Designing a minibinder for a DUF2493 protein

How does one small protein grip a surface that is partly oily, partly charged and partly bare backbone? That is the problem posed by this site on a DUF2493 domain-containing protein, where the edge of a beta sheet lies beside a helix and several loops. Nonpolar side chains gain from being covered, while any polar group that gets buried needs a partner to replace the water it loses.

The target sequence is: MALKHKILVTGSRYWDDYQMVQDLICDVLSDFEWYSKECELIHGGAPGADEMAARFCSGYFDMTVTEFPADWGKHGKSAGPKRNQQMVDYGADICLAFIMPNSKGTMDCLKRAAVAGIQVIAVGKNHDGPCGIGDCKCLSKKTSQKSQ

The starting binder, 84 residues long, is: MSLEELRKEILKDLKELVRERKDGGKGEFKVEDVTVVYSIEKNNVFVVFDRDGKIIYVKIPIRKQDFDFLEEFLEFLIEIMAEI

Predicted starting complex, target first:
Amino acid sequence: MALKHKILVTGSRYWDDYQMVQDLICDVLSDFEWYSKECELIHGGAPGADEMAARFCSGYFDMTVTEFPADWGKHGKSAGPKRNQQMVDYGADICLAFIMPNSKGTMDCLKRAAVAGIQVIAVGKNHDGPCGIGDCKCLSKKTSQKSQ
Amino acid sequence: MSLEELRKEILKDLKELVRERKDGGKGEFKVEDVTVVYSIEKNNVFVVFDRDGKIIYVKIPIRKQDFDFLEEFLEFLIEIMAEI
């Protein structure tokens, strides 16, 4: 079956609400009347939103999934933005962004998609407590008073 | 009205709608070729930014502690609309 629709996903690596990822993807398919087997999911291979979208789309829909990994070893801190531009240059009909506070990489990808004229649907949420996984840096220093 | 002033007005209106729990409250601004439509439904903020067919659709759940996130996110989105 020929691929007709490209869906770019970007999102926080600390995203933890799988149901929101599923719901947005299903809403897009339903609202646009897109058949999943004619769609291609494009993502950066990050944990969190990317992994959730990839697993859902490939597992439930048997959708074509294309990963653009960042080469942190080769490019260091510039690897994320470089990969984001590669995904946007590859092209997409829509960008789905799953945003949490201080999600600079997701914000970078969203901005590149918008500048390129790709329609963006963003969903945002705050952290409900500890980020839960890995070395999340979105938590501020404790605000408790110490010696004074 | 400038795009910077637009941000302030949207944020001011959304803060009031959230504070008063006005489910179904909505607003619209048009500045230059930017149209912003927003609404509050079932503890979610919905915002649509449209500049010359470039559309960003936004959904953010609202809780009292989420207001600082809403403000940060709106500032970012207005900045993007100024650049496209």
């Amino acid at each position: 079956m020929a691929l007709k629709h490209k869906i770019l996903v970007t999102g926080s690596r600390y995203w933890d609400d799988y149901q929101m990822v599923q719901d947005l993807i299903c809403d897009v398919l339903s609202d646009f009347e897109w058949y999943s087997k004619e769609c291609e999911l494009i993502h950066g291979g990050a944990p969190g939103a990317d992994e959730m979208a990839a697993r859902f789309c490939s597992g439930y829909f048997d959708m074509t999934v294309t990963e653009f990994p960042a080469d942190w070893g080769k490019h260091g801190k510039s690897a994320g933005p470089k990969r984001n531009q590669q995904m946007v240059d590859y092209g997409a009909d829509i960008c789905l962004a799953f945003i949490m506070p201080n999600s600079k990489g997701t914000m970078d990808c969203l901005k590149r998609a918008a500048v390129a004229g790709i329609q963006v649907i963003a969903v945002g949420k705050n952290h409900d407590g500890p980020c839960g996984i890995g070395d999340c840096k979105c938590l501020s220093k404790k605000t408790s008073q110490k010696s004074q | 009205m400038s795009l910077e002033e637009l941000r302030k007005e949207i944020l001011k209106d959304l803060k009031e709608l959230v504070r008063e729990r006005k489910d179904g409250g909505k607003g619209e601004f048009k500045v230059e070729d930017v149209t912003v439509v927003y609404s509050i439904e079932k503890n979610n903020v919905f915002v649509v930014f449209d500049r010359d067919g470039k559309i960003i659709y936004v959904k953010i759940p609202i809780r009292k502690q989420d207001f600082d996130f809403l403000e940060e996110f709106l500032e970012f989105l207005i900045e993007i609309m100024a650049e496209i």

Every structure and binding verdict here is a prediction from a modeled interface, not a measurement.

At the start, the binder's fourth strand pairs with the target's backbone at V120, A122 and G124, and its second helix lies across target residues including I99, M107 and K111. Throughout, residues numbered 99 or higher belong to the target and the rest to the binder. A script picks the mutations and applies each set to the running best.

Binder K59 makes backbone hydrogen bonds with A122 and G124, F76 rests against M107, and E83 forms a salt bridge with K111. Which direction does binding move with K59N, F76S and E83K? Sharply downward, the prediction says, so the starting design stays. The binder shifts, N59 keeps only the A122 pairing, and S76 and K83 hardly reach their old partners. Putting a positive charge opposite K111 plausibly hurts, but the three effects can't be separated.

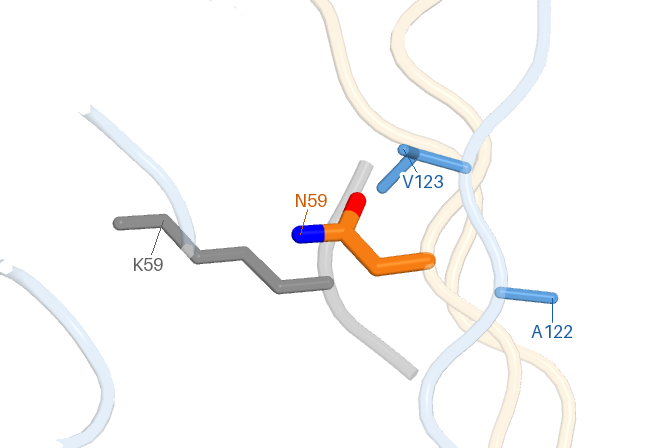
K59N near target A122 and V123, with the old side chain in gray, the new one in orange and target residues in blue. Only one of the repeated predictions is pictured each time, with dashes for its possible hydrogen bonds; the discussion ignores those that don't recur across predictions.

K54, on the pairing strand, touches only the target's G117. Does K54M make this binder stickier? Yes, it is predicted to be stickier, and it becomes the running best. M54 nestles against A114, G117, I118 and Q119, while F76 extends its contacts to L110 and K111. Methionine is flexible like lysine but uncharged, which probably lets it settle more closely where the target's helix turns into a strand.

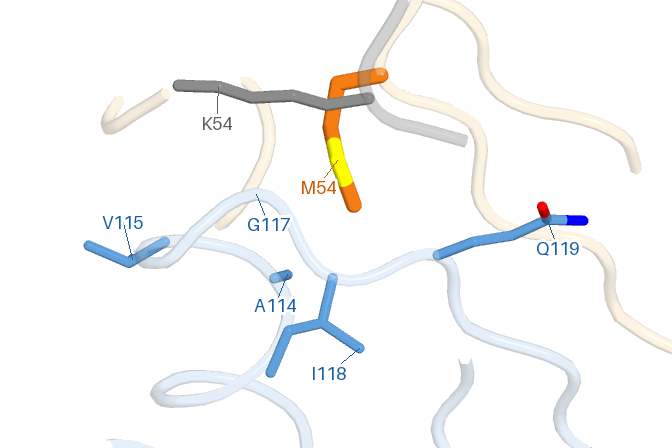
K54M beside target A114, G117, I118 and Q119.

On the second helix, F69 spreads over I99, M100, P101, G124 and K125, F73 meets I99, M107 and A122, and E79 grazes K111. Do F69I, F73H and E79Q leave binding better or worse than the running best? Far worse in the model, and the mutant is dropped. The binder moves, leaving I69 against N126, H73 against I99, M100 and P101, and Q79 without a lasting partner. A likely cause is trading two large hydrophobic rings for smaller or more polar groups.

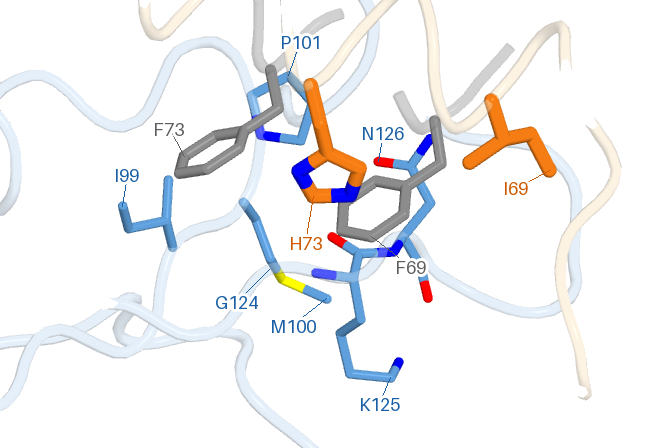
F69I and F73H near target I99, M100, P101 and N126, with the old binder overlaid on the new pose.

Y57 pairs with the backbone of V120 and A122 and leans on I121, K59 pairs with A122 and G124, and F76 covers M107, L110 and K111. Is this binder improved by Y57K, K59H and F76Q? It appears not; predicted binding worsens, and the running best stands. K57 and H59 preserve the strand contacts, but Q76 reaches only M107. In the shifted pose, L77 finds L110 while D66 loses its hydrogen bond to N126 and F73 leaves A122, so several small losses may add up.

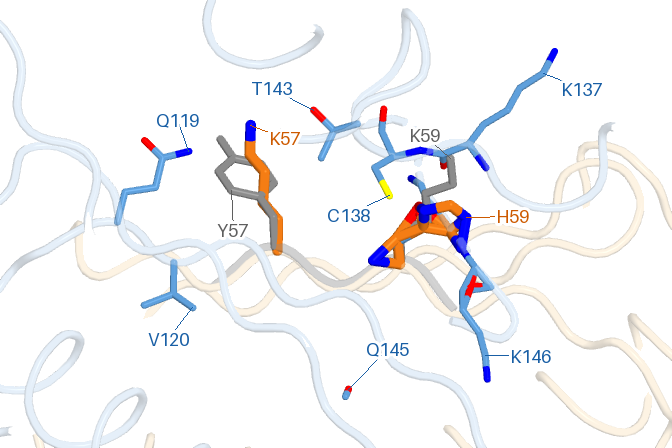
K59H and Y57K with target Q119, V120, K137 and C138, the old binder overlaid on the new pose.

K59 and I60 both meet the target at G124, and F69 occupies the adjoining patch around I99 and P101. Do K59W, I60N and F69L weaken the interaction? Yes, it is predicted to weaken greatly, and the mutant is discarded. The model can't place this binder reliably, so there are no new contacts to read. Disturbing strand and helix together may remove too much support around G124.

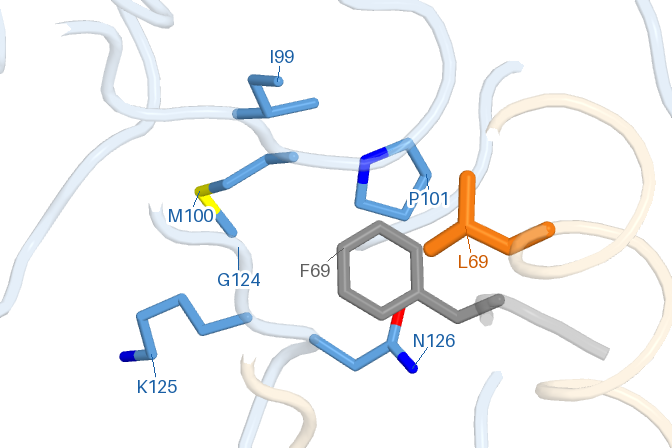
F69L among target I99, M100, P101, G124 and K125.

Q65, in a binder loop, only brushes N126, while F73 and F76 cover the surface around M107. Is the combination of Q65K, F73V and F76Q an upgrade? Yes, a predicted upgrade, and all three carry forward. K65 hydrogen bonds with N126 and the backbone of H127 and D128. V73 scarcely reaches I99 and Q76 keeps M107, while I56 gains contact with A114 and V58 with A122. The new loop bonds may help, or a slimmer helix face may let the strand sit closer. Either way, these two rings look dispensable.

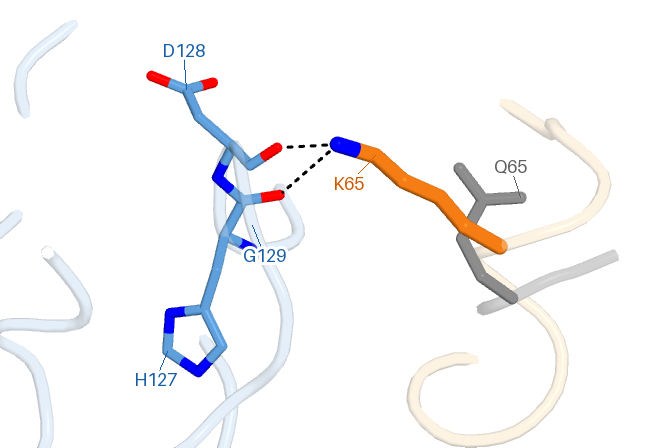
Q65K beside target H127, D128 and G129.

E72 sits against P101 and hydrogen bonds to the backbone of N102. Which way does binding move with E72M? Nowhere; the prediction stays about flat, and E72 is retained. M72 only skims M100, P101 and N102, and K65 loses its hydrogen bonds to the target loop. Since all this costs so little, these polar contacts probably contribute only modestly, as is common where water competes for them.

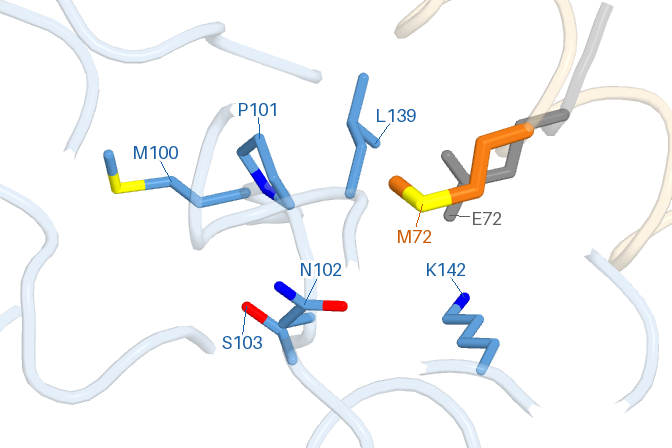
E72M next to target M100, P101, N102 and S103.

V58 touches A122, D66 hydrogen bonds to N126, and I80 lies against K111. Do V58T, D66Y and I80W make the binder stickier? No, it is computed to be much less sticky, and none is kept. No trustworthy bound arrangement emerges, so any explanation is tentative. Two bulky aromatics may crowd the interface, and threonine brings a hydroxyl to a nonpolar contact.

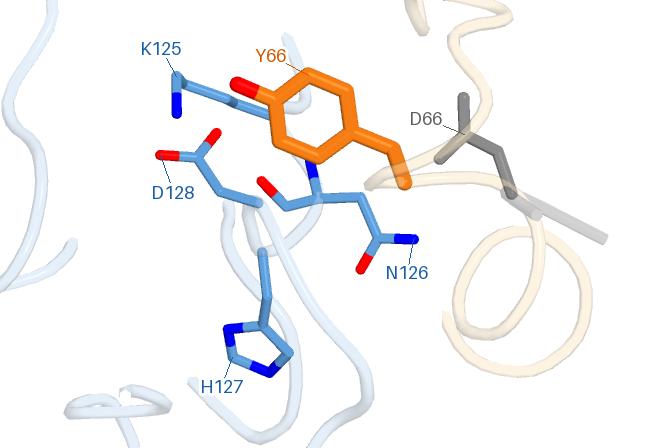
D66Y near target K125, N126, H127 and D128, with the mutant overlaid on the earlier design's pose.

V73 makes only glancing contact with I99. Does V73M leave binding better or worse than the running best? Worse, by prediction, so valine stays. M73 does reach I99, and I60 regains G124, while K65 loses its bonds to N126 and H127. Those bonds also vanish with E72M at no evident cost, so the contacts don't really explain this result.

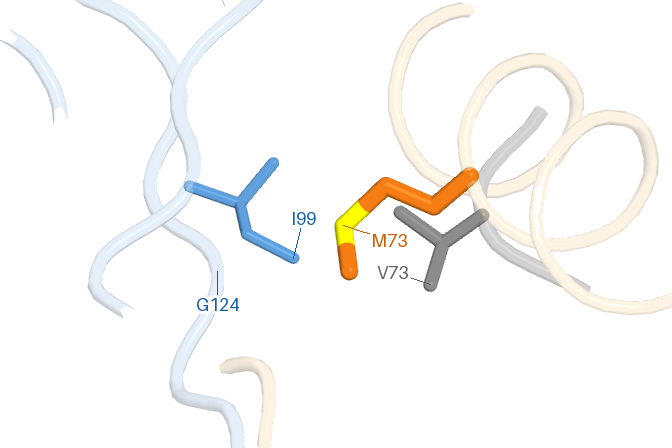
V73M with target I99 and G124.

I55 pairs with the backbone of V120, E72 meets P101 and N102, and I80 rests on K111. Is the binder improved by I55T, E72D and I80V? It appears not; modeled binding hardly changes, and the running best is kept. T55 holds the same backbone bond, which needs no particular side chain. The shorter D72 loses touch with the target, and V80 contacts both L110 and K111. All three positions seem to allow some latitude.

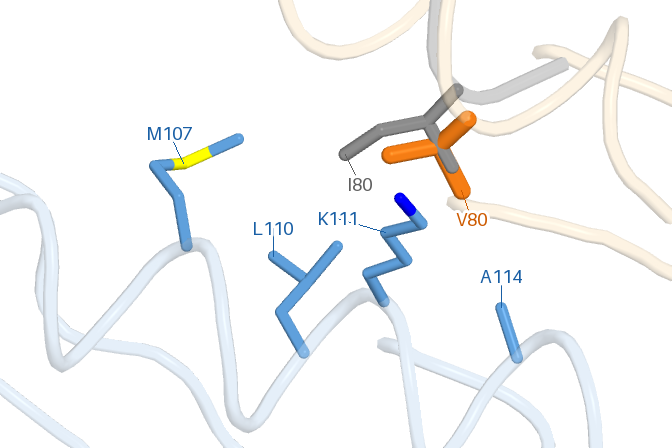
I80V facing target M107, L110, K111 and A114.

Y57 pairs with V120 and A122 and touches I121, P61 just reaches G124, and E71 has no regular target partner. Do Y57K, P61Y and E71D weaken the interaction? No, the predicted interaction tightens, and this mutant becomes the running best. Y61 makes a backbone hydrogen bond with G124, K57 keeps its pairing but leaves I121, and D71 stays clear of the target. M54 also recovers its contacts from G117 to Q119. Proline lacks a backbone NH and fits poorly in strands, so replacing it plausibly extends the pairing, though P61Y is not tested alone.

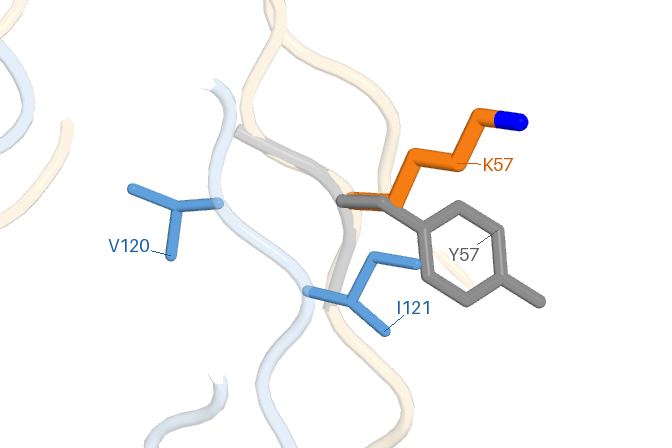
Y57K alongside target V120 and I121.

V58 contacts A122, F69 fills the patch between I99 and K125, and V73 sits at the fringe of I99. Do V58S, F69M and V73N amount to an upgrade? No, a steep predicted downgrade, and they are set aside. The binder slides, with S58 off the target, M69 over at N126 and N73 faintly touching K125. M54 loses most of its contacts too. The likely problem is less hydrophobic surface where the binder's strand and helix meet the target.

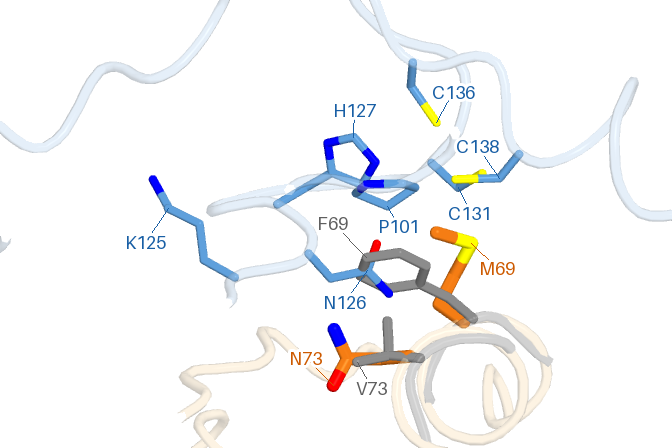
F69M and V73N near target P101, K125, N126 and H127, with the old binder overlaid on the new pose.

M54 lies against A114 and G117 through Q119, Y61 pairs with G124, and F69 covers its usual patch. Which direction does binding move with M54F, Y61L and F69N? Far downward in the model, leaving the running best unchanged. The pose alters, F54 keeps only A114, L61 disengages, and N69 hydrogen bonds to N126. That bond seems a poor exchange for a buried ring. Every replacement of F69 so far accompanies a large drop, although always alongside other mutations.

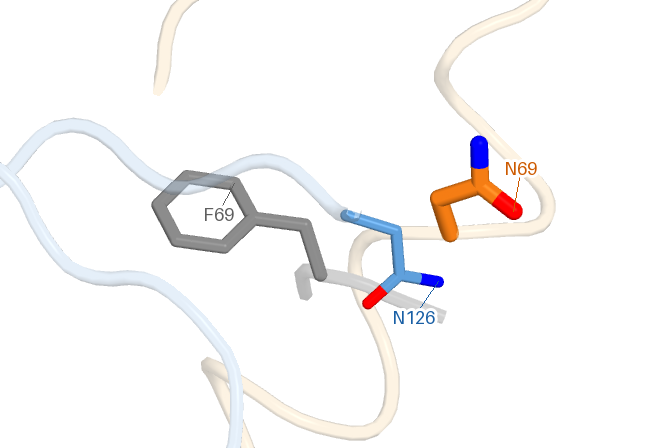
F69N and target N126, with the old binder overlaid on the new pose.

L14, in the first helix, has no lasting target contact, M54 sits at the turn around G117, and I80 meets K111. Do L14I, M54H and I80T make the binder stickier? No, it is expected to be about equally sticky, and they are not adopted. I14 remains away from the target, H54 hydrogen bonds to the backbone of A114, and T80 still touches K111. The binder repositions, bringing I56 to A114, K59 to L139 and R63 to H127, which may offset the lost methionine packing.

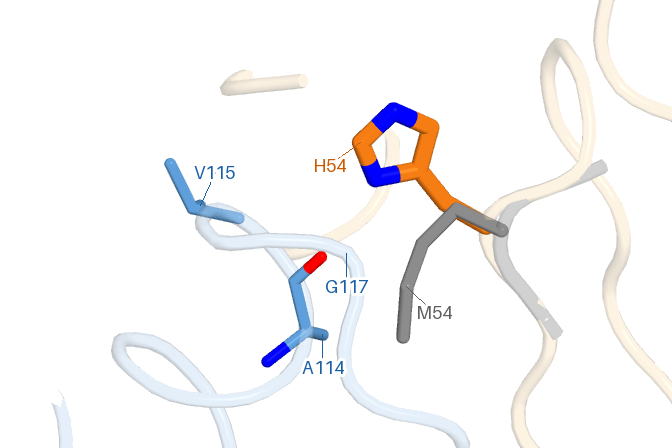
M54H near target A114, V115 and G117, with the old binder overlaid on the new pose.

M54 covers that same turn, I56 rests on V120, and E83 pairs its charge with K111. Do M54Y, I56M and E83W leave binding better or worse? Neither; predicted binding looks about equal, so the running best stays. Y54 keeps methionine's contacts and adds a hydrogen bond to the backbone of I118, while M56 reaches L110 as well as V120. W83 finds no steady partner, and I55 loses its backbone bond to V120. Gains and losses may roughly cancel.

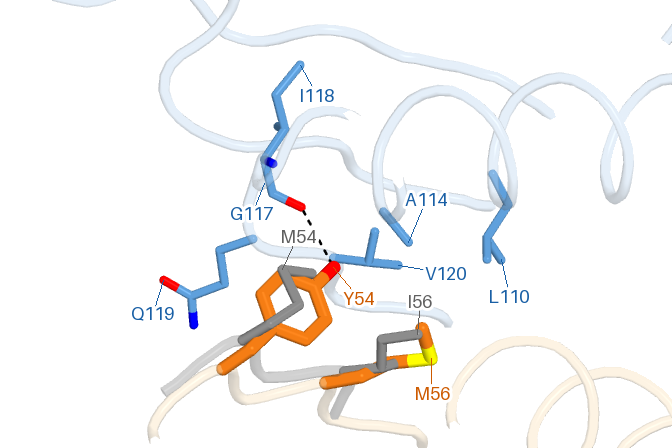
M54Y and I56M among target L110, A114, I118 and V120.

With M54 at the turn, I56 on V120 and Q76 on M107, is the binder improved by M54F, I56W and Q76W? It appears not; computed binding worsens greatly, and the mutant is dropped. F54 touches only G117, W56 meets A114 and V120, and W76 stays on M107, but L77 loses both M107 and L110. Three large rings may prop the binder's helix away from the target's.

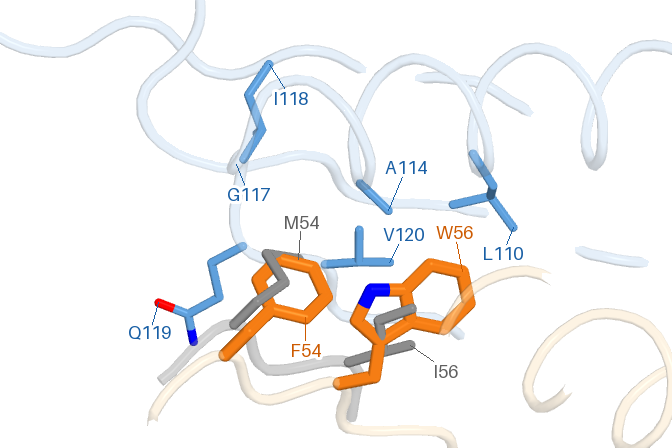
M54F and I56W among target L110, A114, G117 and V120.

The best design overall carries K54M, Y57K, P61Y, Q65K, E71D, F73V and F76Q. It is predicted to bind far better than the start, and its interface is modeled with confidence.

Its sequence is: MSLEELRKEILKDLKELVRERKDGGKGEFKVEDVTVVYSIEKNNVFVVFDRDGMIIKVKIYIRKKDFDFLDEVLEQLIEIMAEI

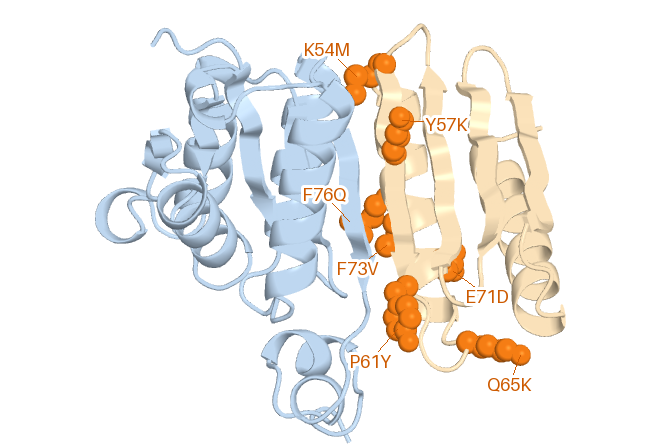
The whole final complex, with the target in pale blue, the binder in pale orange and side chains that differ from the start as orange spheres.

So what does this target want? The predictions favor a binder strand that pairs with target V120, A122 and G124 through positions 55, 57, 59 and 61. These are backbone bonds, so the side chains have some freedom, but proline at 61 looks best avoided. Small to medium nonpolar residues at 56 and 58 suit V120 and A122. At 54, methionine over lysine is the one gain isolated by a single mutation. Histidine and tyrosine there appear in mutants that hold level, and phenylalanine only in ones that fall.

On the helix, the predictions favor keeping F69 against target I99, M100, P101, G124 and K125, and L77 against M107 and L110. Valine does better than methionine at 73, and glutamine suffices at 76. Position 80 accepts isoleucine, valine or threonine against K111. The polar contacts of K65, E72 and E83 can each go with little net predicted cost, while D66 keeps its hydrogen bond to N126 in the best design. The changes to avoid, with the caution that they come from combined mutations, are replacing F69, making position 58 polar, and crowding the interface with several large aromatics at once.